Researcher: The target is an AraC-type arabinose-binding/dimerisation domain-containing protein from bacteria.

Target sequence: MLVELGKYKNLSEKDISEILMKEGFKRVYVWEDYPGSYYPEHSHEFYSAHIVLEGEIKIKTSEGEFVFRKGDRFDVEKGEIHSAKIGPKGCRYIVGEK

Starting minibinder sequence: QAEITEFFERLLRRFDLSDERLRRRFLDFIEESGGDERAVLQYLRFLYDVKHAEANIEVKKEAVEEAEDEEEKEIYERALEEFEEKIEEFEENQ

Backbone model:
Amino acid sequence: MLVELGKYKNLSEKDISEILMKEGFKRVYVWEDYPGSYYPEHSHEFYSAHIVLEGEIKIKTSEGEFVFRKGDRFDVEKGEIHSAKIGPKGCRYIVGEK
Amino acid sequence: QAEITEFFERLLRRFDLSDERLRRRFLDFIEESGGDERAVLQYLRFLYDVKHAEANIEVKKEAVEEAEDEEEKEIYERALEEFEEKIEEFEENQ
């Protein structure tokens, strides 16, 4: 899992979307999770990037548990098994898929 | 319109909505909302929680018990209560 902490903290939603499109992500959209939302262990057949705009998300992988907040990025690779728990303020983030 | 349809179909695959009932509800909602992207995404988020209802309820109950303070506890309690109510409504509407 690729991780970049705080790199996007001072960038606008528009700026972040443009960065992801320039990196070759074909569809970029904003996703919103409710407080306490849960994603059981799963994987995807594609590569995805996630950049947190608001709130908090905890990701669990074979490498450990990571908490991401505003300005943090985590990318999930094809077939990478992960689960997620959403914090008490929800989580809003930009998603890019390849 | 084909571009929007392709996006929604990709989302169905991303969230593995293979259950025919959930898939039908999603497609119906797209039509009812006039394809409003934000509304559709929010509804899809709910359908994913329905797909994993038992696990979601369990995790929300754990979040209530593990909350750091009363404010967080109340937030999680409300999330659990609202989710249980929405599940009931969803199950009643076929």

Modeller: All structures and binding effects here are computed, and would take experiments to confirm.

Researcher: What do the binder edits R10W, N56Q and K60L do together?

Modeller: They are predicted to destabilize the complex greatly. Originally, Arg10 in helix 1 forms a salt bridge with target Glu97, while Asn56 and Lys60 in helix 3 hydrogen-bond to the target backbone at Tyr38 and Gly36. The edited binder cannot be placed reliably, and no single edit can be blamed. The starting design remains the current lead.

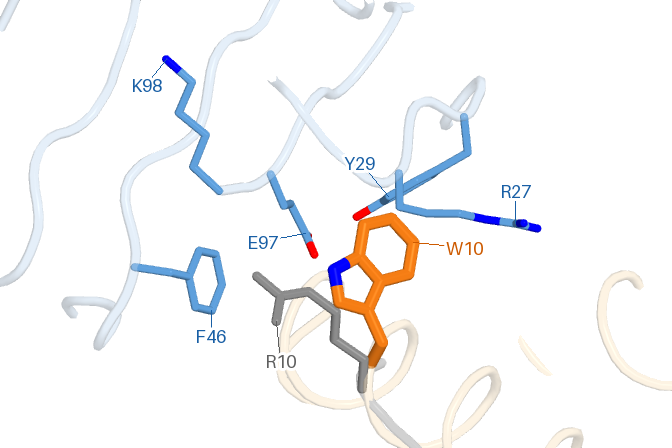
R10W is overlaid on the earlier pose near target Arg27, Phe46 and Glu97, with the old side chain gray, the new one orange and target residues blue. These views use one predicted model apiece and draw its polar contacts as dashes; a bond that most other predictions lack is treated as absent in the text.

Researcher: What about F7M, L11F and N56M?

Modeller: Predicted binding is far weaker, with no dependable pose. The binder's Phe7 and Leu11 normally lie against target Tyr29. Reshaping both may spoil that fit, and methionine cannot reproduce Asn56's hydrogen bond to the target backbone.

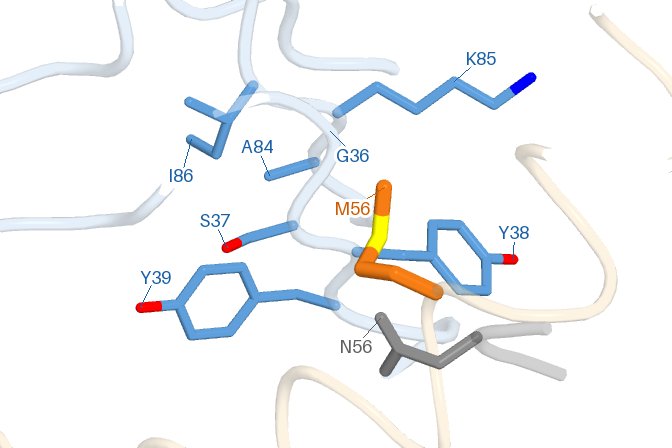
N56M is overlaid on the earlier pose beside target Gly36, Ser37 and Tyr38.

Researcher: And R45T with H52L, both in helix 3?

Modeller: This is a much poorer predicted binder, and its position is uncertain. Arg45 ordinarily lies among the target's Trp31, Tyr34 and Tyr39, hydrogen-bonding to Tyr39 and pairing with Asp33, while His52 meets target Pro40. Threonine lacks arginine's reach and charge, a plausible cause, though H52L may contribute.

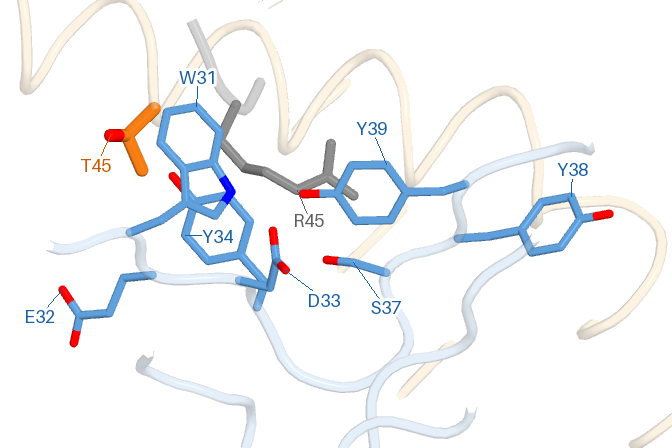
R45T is overlaid on the earlier pose among target Trp31, Asp33, Tyr34 and Tyr39.

Researcher: How do R14T and D49S fare?

Modeller: The modelled interface deteriorates sharply, leaving no convincing arrangement. Arg14 in the starting binder touches the target's Phe46, hydrogen-bonds to its His50 and pairs with its Glu97. Asp49 only grazes the target, so losing the arginine seems the likelier problem.

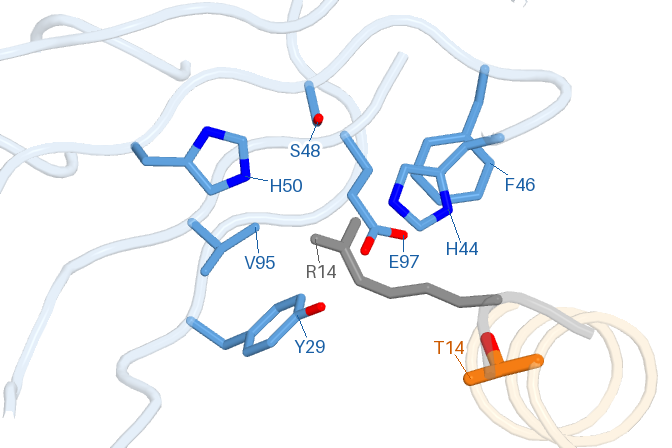
R14T is shown with target Phe46, His50 and Glu97.

Researcher: What happens with L11Q, I75A and E82D?

Modeller: The modelled interface improves, and this design becomes the current lead. Gln11 trades leucine's packing against target Tyr29 for a hydrogen bond to Glu97. In helix 4, the smaller Ala75 keeps target Pro88 but releases Pro35, which binder Ala79 now meets. Asp82 makes no lasting contact. Binder Asp49 gains a hydrogen bond to target Ser37, while Arg14 loses its bond to target His50. The credit belongs to the edits as a set.

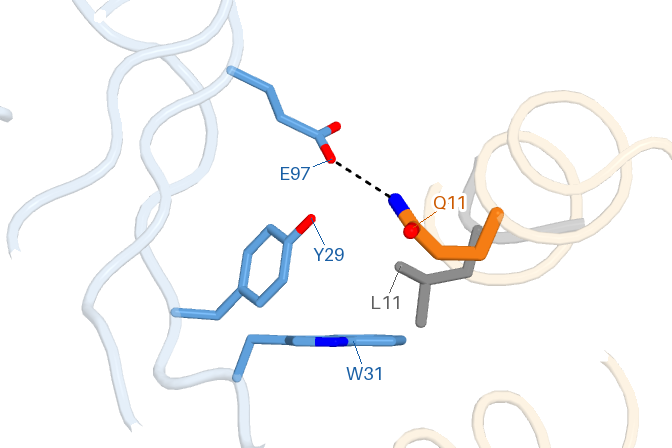
L11Q is shown with target Tyr29, Trp31 and Glu97.

Researcher: Suppose F7M and E37N are added.

Modeller: Predicted binding is about the same, so neither is kept. Met7 gives up phenylalanine's packing against target Arg27 and Tyr29, and Asn37 loses a salt bridge to that arginine. Binder Arg10 shifts from target Phe46 and Glu97 to Arg27, and binder Arg45 gains a hydrogen bond to the target's Tyr38 backbone, perhaps compensating.

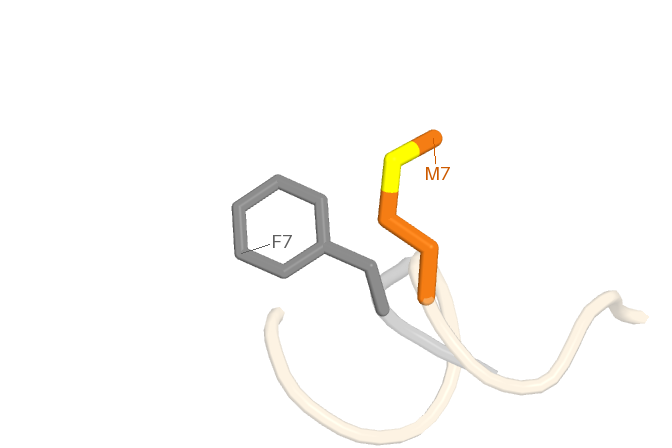
F7M is shown with the old binder overlaid on the new pose and no target residue close enough to draw.

Researcher: What does I87L do alone?

Modeller: It is predicted to stabilize the complex, and joins the current lead. Neither side chain at this helix 4 position holds a target contact, and binder Asp49 even loses its bond to target Ser37, so the contacts don't explain the gain. Leucine's greater preference for helices is one possibility.

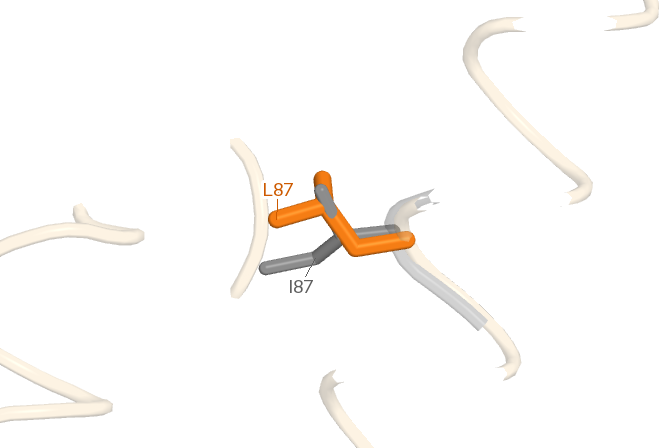
I87L is shown with no target residue within drawing range.

Researcher: How about V59I with A79L?

Modeller: Predicted binding is much weaker. Ile59 still meets target Tyr38 and Lys85, and Leu79 reaches target Pro88 as well as Pro35. Over in helix 1, however, Arg14 loses its packing against target Phe46 and its salt bridge to Glu97. Extra bulk at one end may shift the binder at the other.

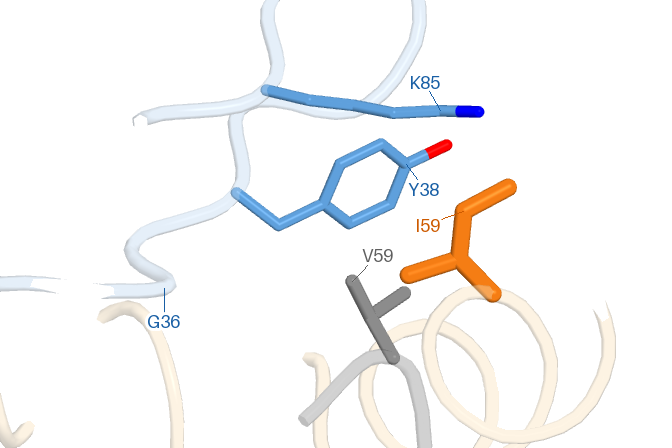
V59I is shown with target Gly36, Tyr38 and Lys85.

Researcher: And Q11R with R38H?

Modeller: That gives a poorer predicted binder. Gln11 only brushes the target in the current lead, whereas Arg11 rests on target Tyr29 and pairs with Glu97. But His38 forfeits arginine's salt bridge to target Glu32, and binder Gln42 loses its hydrogen bond to the same residue. Those helix 3 losses may outweigh the gains.

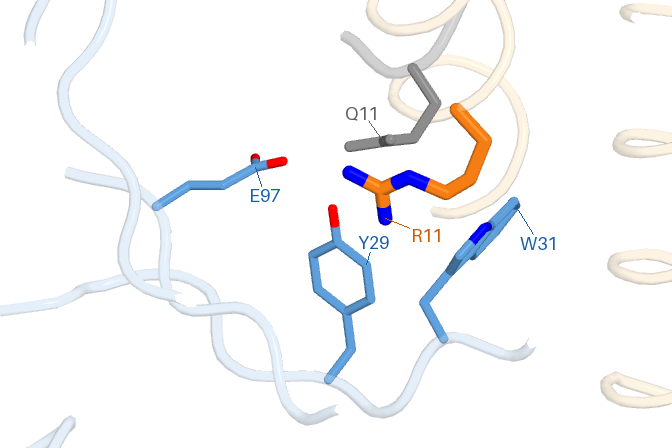
Q11R is shown beside target Tyr29, Trp31 and Glu97.

Researcher: What comes of R10W with F15L?

Modeller: Predicted binding is stronger, and both enter the current lead. Trp10 replaces the salt bridge to target Glu97 with a hydrogen bond and spreads against target Arg27 and Phe46. An indole offers a broad face and a hydrogen-bond donor, which may suit this mixed patch. Leu15 keeps target Trp31 but loses Tyr39, while binder Gln11 settles against target Tyr29 and Trp31. R10W also appeared alongside N56Q and K60L, so its context evidently matters.

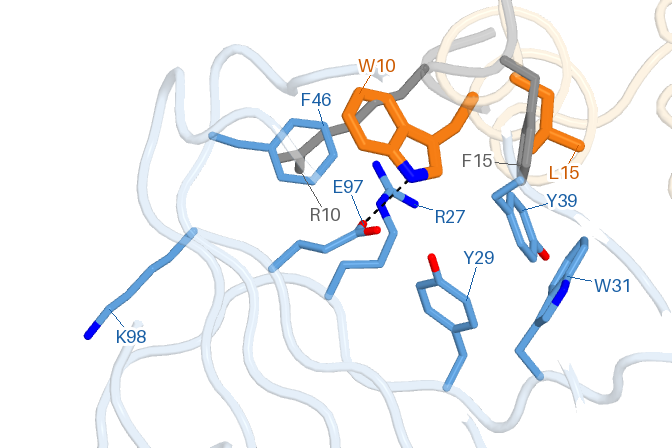
R10W and F15L are shown with target Arg27, Trp31, Tyr39, Phe46 and Glu97.

Researcher: What about Q11F, R14H and E71L?

Modeller: They are predicted to destabilize the complex severely, and no reliable pose emerges. Gln11 and Arg14 both hydrogen-bond to target Tyr29 in the current lead. Phenylalanine cannot do so, and histidine may be too short. Glu71 has only a glancing contact with target Lys89 to lose.

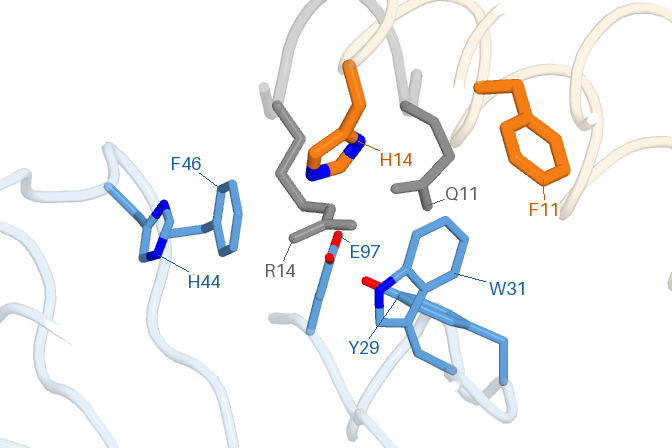
R14H and Q11F are shown with target Tyr29, Trp31 and Phe46.

Researcher: How does D49A with N56Q turn out?

Modeller: It is a far poorer predicted binder, without a trustworthy placement. Asp49 and Asn56 merely skim the target around Tyr38 in the current lead, so their contacts don't account for so large an effect.

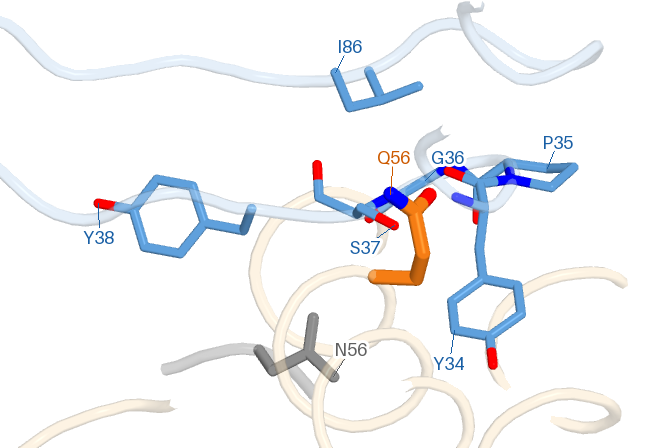
N56Q is overlaid on the earlier pose near target Gly36, Ser37 and Tyr38.

Researcher: And if N56Q is paired with K60L?

Modeller: The modelled interface deteriorates. The longer Gln56 hydrogen-bonds to the target backbone at Gly36 and Tyr38. Leu60 still touches Gly36 but cannot donate lysine's hydrogen bond. That loss may matter, although every design containing Gln56 fares worse, so either edit could be responsible.

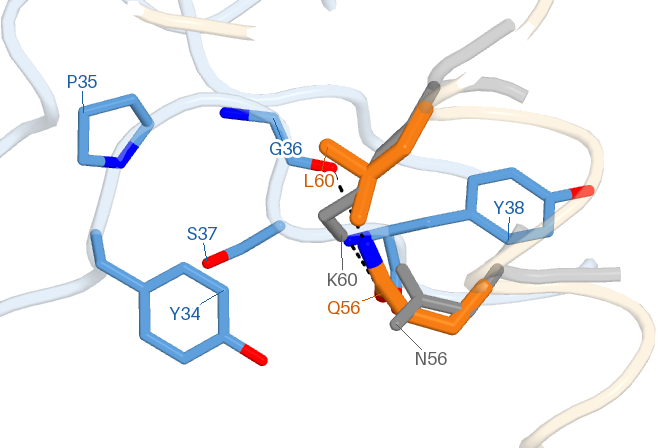
K60L and N56Q are shown along target Gly36, Ser37 and Tyr38.

Researcher: What do the charge reversals K51E and E88R do?

Modeller: They make a better predicted binder, which becomes the current lead. Neither position has a steady target contact before or after. Elsewhere, binder Arg45 regains target Trp31, binder Phe46 meets target Tyr34, and binder Asp49 bonds to target Ser37 again, though Arg45 loses a hydrogen bond to the target backbone. The effect looks indirect, possibly through charge interactions between helices 3 and 4.

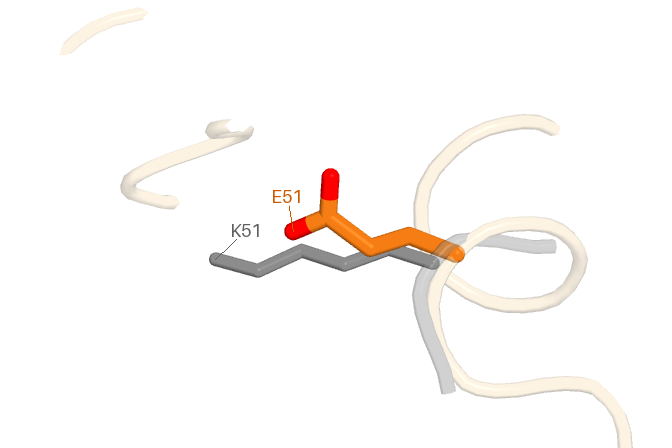
K51E is shown with no target residue near enough to include.

Researcher: How do R14Q, Y48H and Y76S compare?

Modeller: Predicted binding is far weaker, and the binder's placement is unresolved. Gln14 lacks the charge for arginine's salt bridge to target Glu97. Tyr48 normally covers target Tyr39 and Pro40, and Tyr76 lies over target Gly36, Gly87 and Pro88. Smaller side chains probably cover those surfaces less well, but the effects cannot be separated.

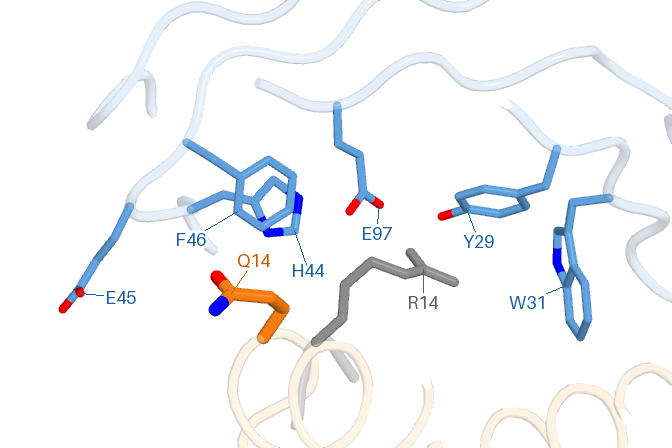
R14Q is shown with target Tyr29, Phe46 and Glu97.

Researcher: What about L44M, R45P and A55I?

Modeller: The modelled interface deteriorates greatly. Met44 gains packing against target Trp31, and Ile55 retains target Tyr38. Pro45 still touches target Trp31 and Tyr34, but loses the salt bridge to Asp33 and the hydrogen bond to Tyr39. Proline may also distort helix 3, where Arg38 loses its pairing with target Glu32.

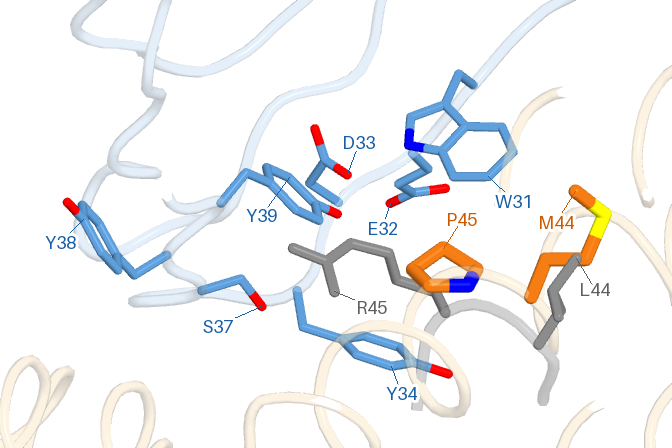
R45P and L44M are shown with target Trp31, Asp33, Tyr34 and Tyr39.

Researcher: And L15M, L41N and A75D?

Modeller: Predicted binding is essentially unchanged, so the current lead stays. Met15 and Asn41 both maintain contact with target Trp31. Asp75 keeps target Pro88 and, along with binder Glu71, gains a salt bridge to target Lys89. Such bridges may add little in competition with water, or be offset by the other edits.

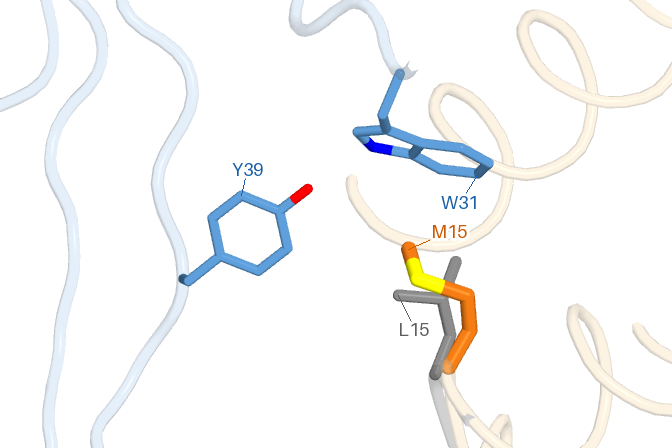
L15M is shown beside target Trp31 and Tyr39.

Researcher: What does L41R do by itself?

Modeller: It is predicted to destabilize the complex. Arg41 keeps leucine's contact with target Trp31 and extends to Tyr29, but binder Phe7 loses that tyrosine, and Trp10 loses its packing against target Phe46 and its hydrogen bond to Glu97. Since asparagine seems tolerated here, arginine's length or charge may be displacing helix 1.

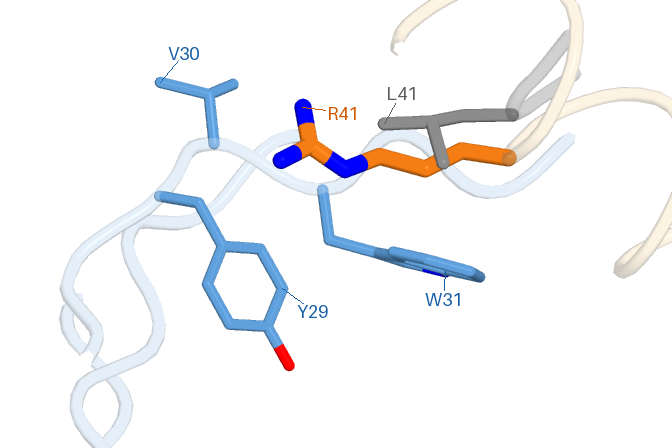
L41R is shown with target Tyr29, Val30 and Trp31.

Researcher: How about R14W with Y48V?

Modeller: This is a much poorer predicted binder. Trp14 lies against target His44, Phe46 and Val95, with a backbone hydrogen bond to His44, but gives up arginine's polar links to Tyr29 and Glu97. Val48 no longer reaches target Tyr39 and Pro40, and binder Trp10 loses its hydrogen bond. The new packing apparently cannot repay these losses.

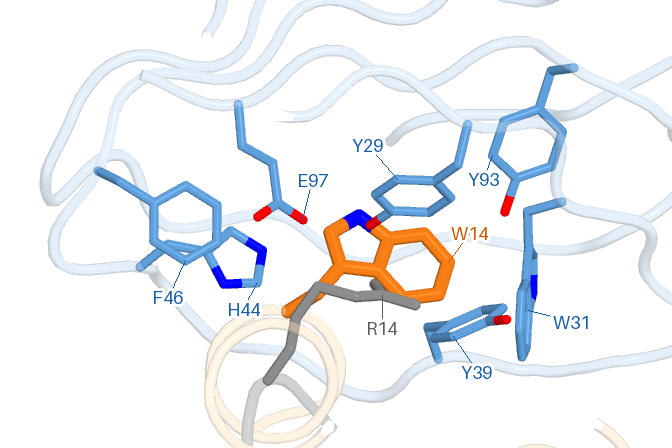
R14W is shown with target Tyr29, His44, Phe46 and Glu97.

Researcher: Which design comes out best overall?

Modeller: The current lead, carrying R10W, L11Q, F15L, K51E, I75A, E82D, I87L and E88R. It is a far better predicted binder than the starting design, and its interface is modelled with confidence.

Its sequence: QAEITEFFEWQLRRLDLSDERLRRRFLDFIEESGGDERAVLQYLRFLYDVEHAEANIEVKKEAVEEAEDEEEKEAYERALEDFEEKLREFEENQ

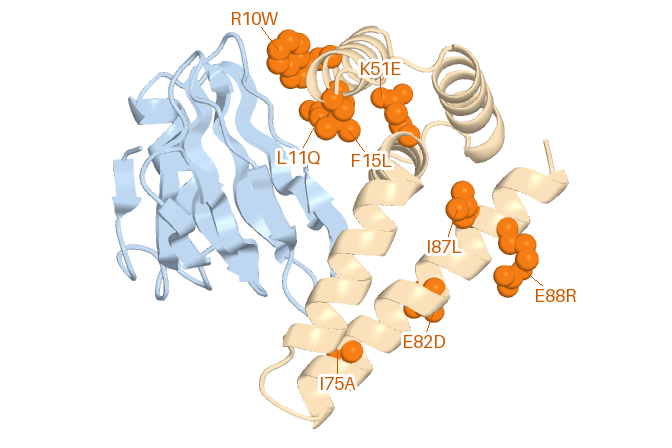
The whole final complex is shown with the target pale blue, the binder pale orange and side chains that differ from the start as orange spheres.

Researcher: What does this target want from a binder?

Modeller: The predictions favor side chains that combine packing with polar bonds across the target's aromatic surface. In helix 1, that means tryptophan at 10 and arginine at 14 against target Phe46 and Glu97, with Gln11 and Leu15 around target Tyr29 and Trp31. In helix 3, they favor arginines at 38 and 45 for target Glu32 and Asp33, and hydrogen-bonding Asp49 and Lys60 for target Ser37 and Gly36. Tyrosines at 48 and 76 cover target Pro40 and Pro88, while alanine suffices at 75 and 79. Edits away from the interface can also help.

They disfavor arginine at 41, added bulk at 59 and 79 together, and designs replacing Arg14, Arg45, Tyr48 or Asn56, though the evidence for those four comes only from combined edits. New contacts often fail to strengthen predicted binding when established ones are lost elsewhere.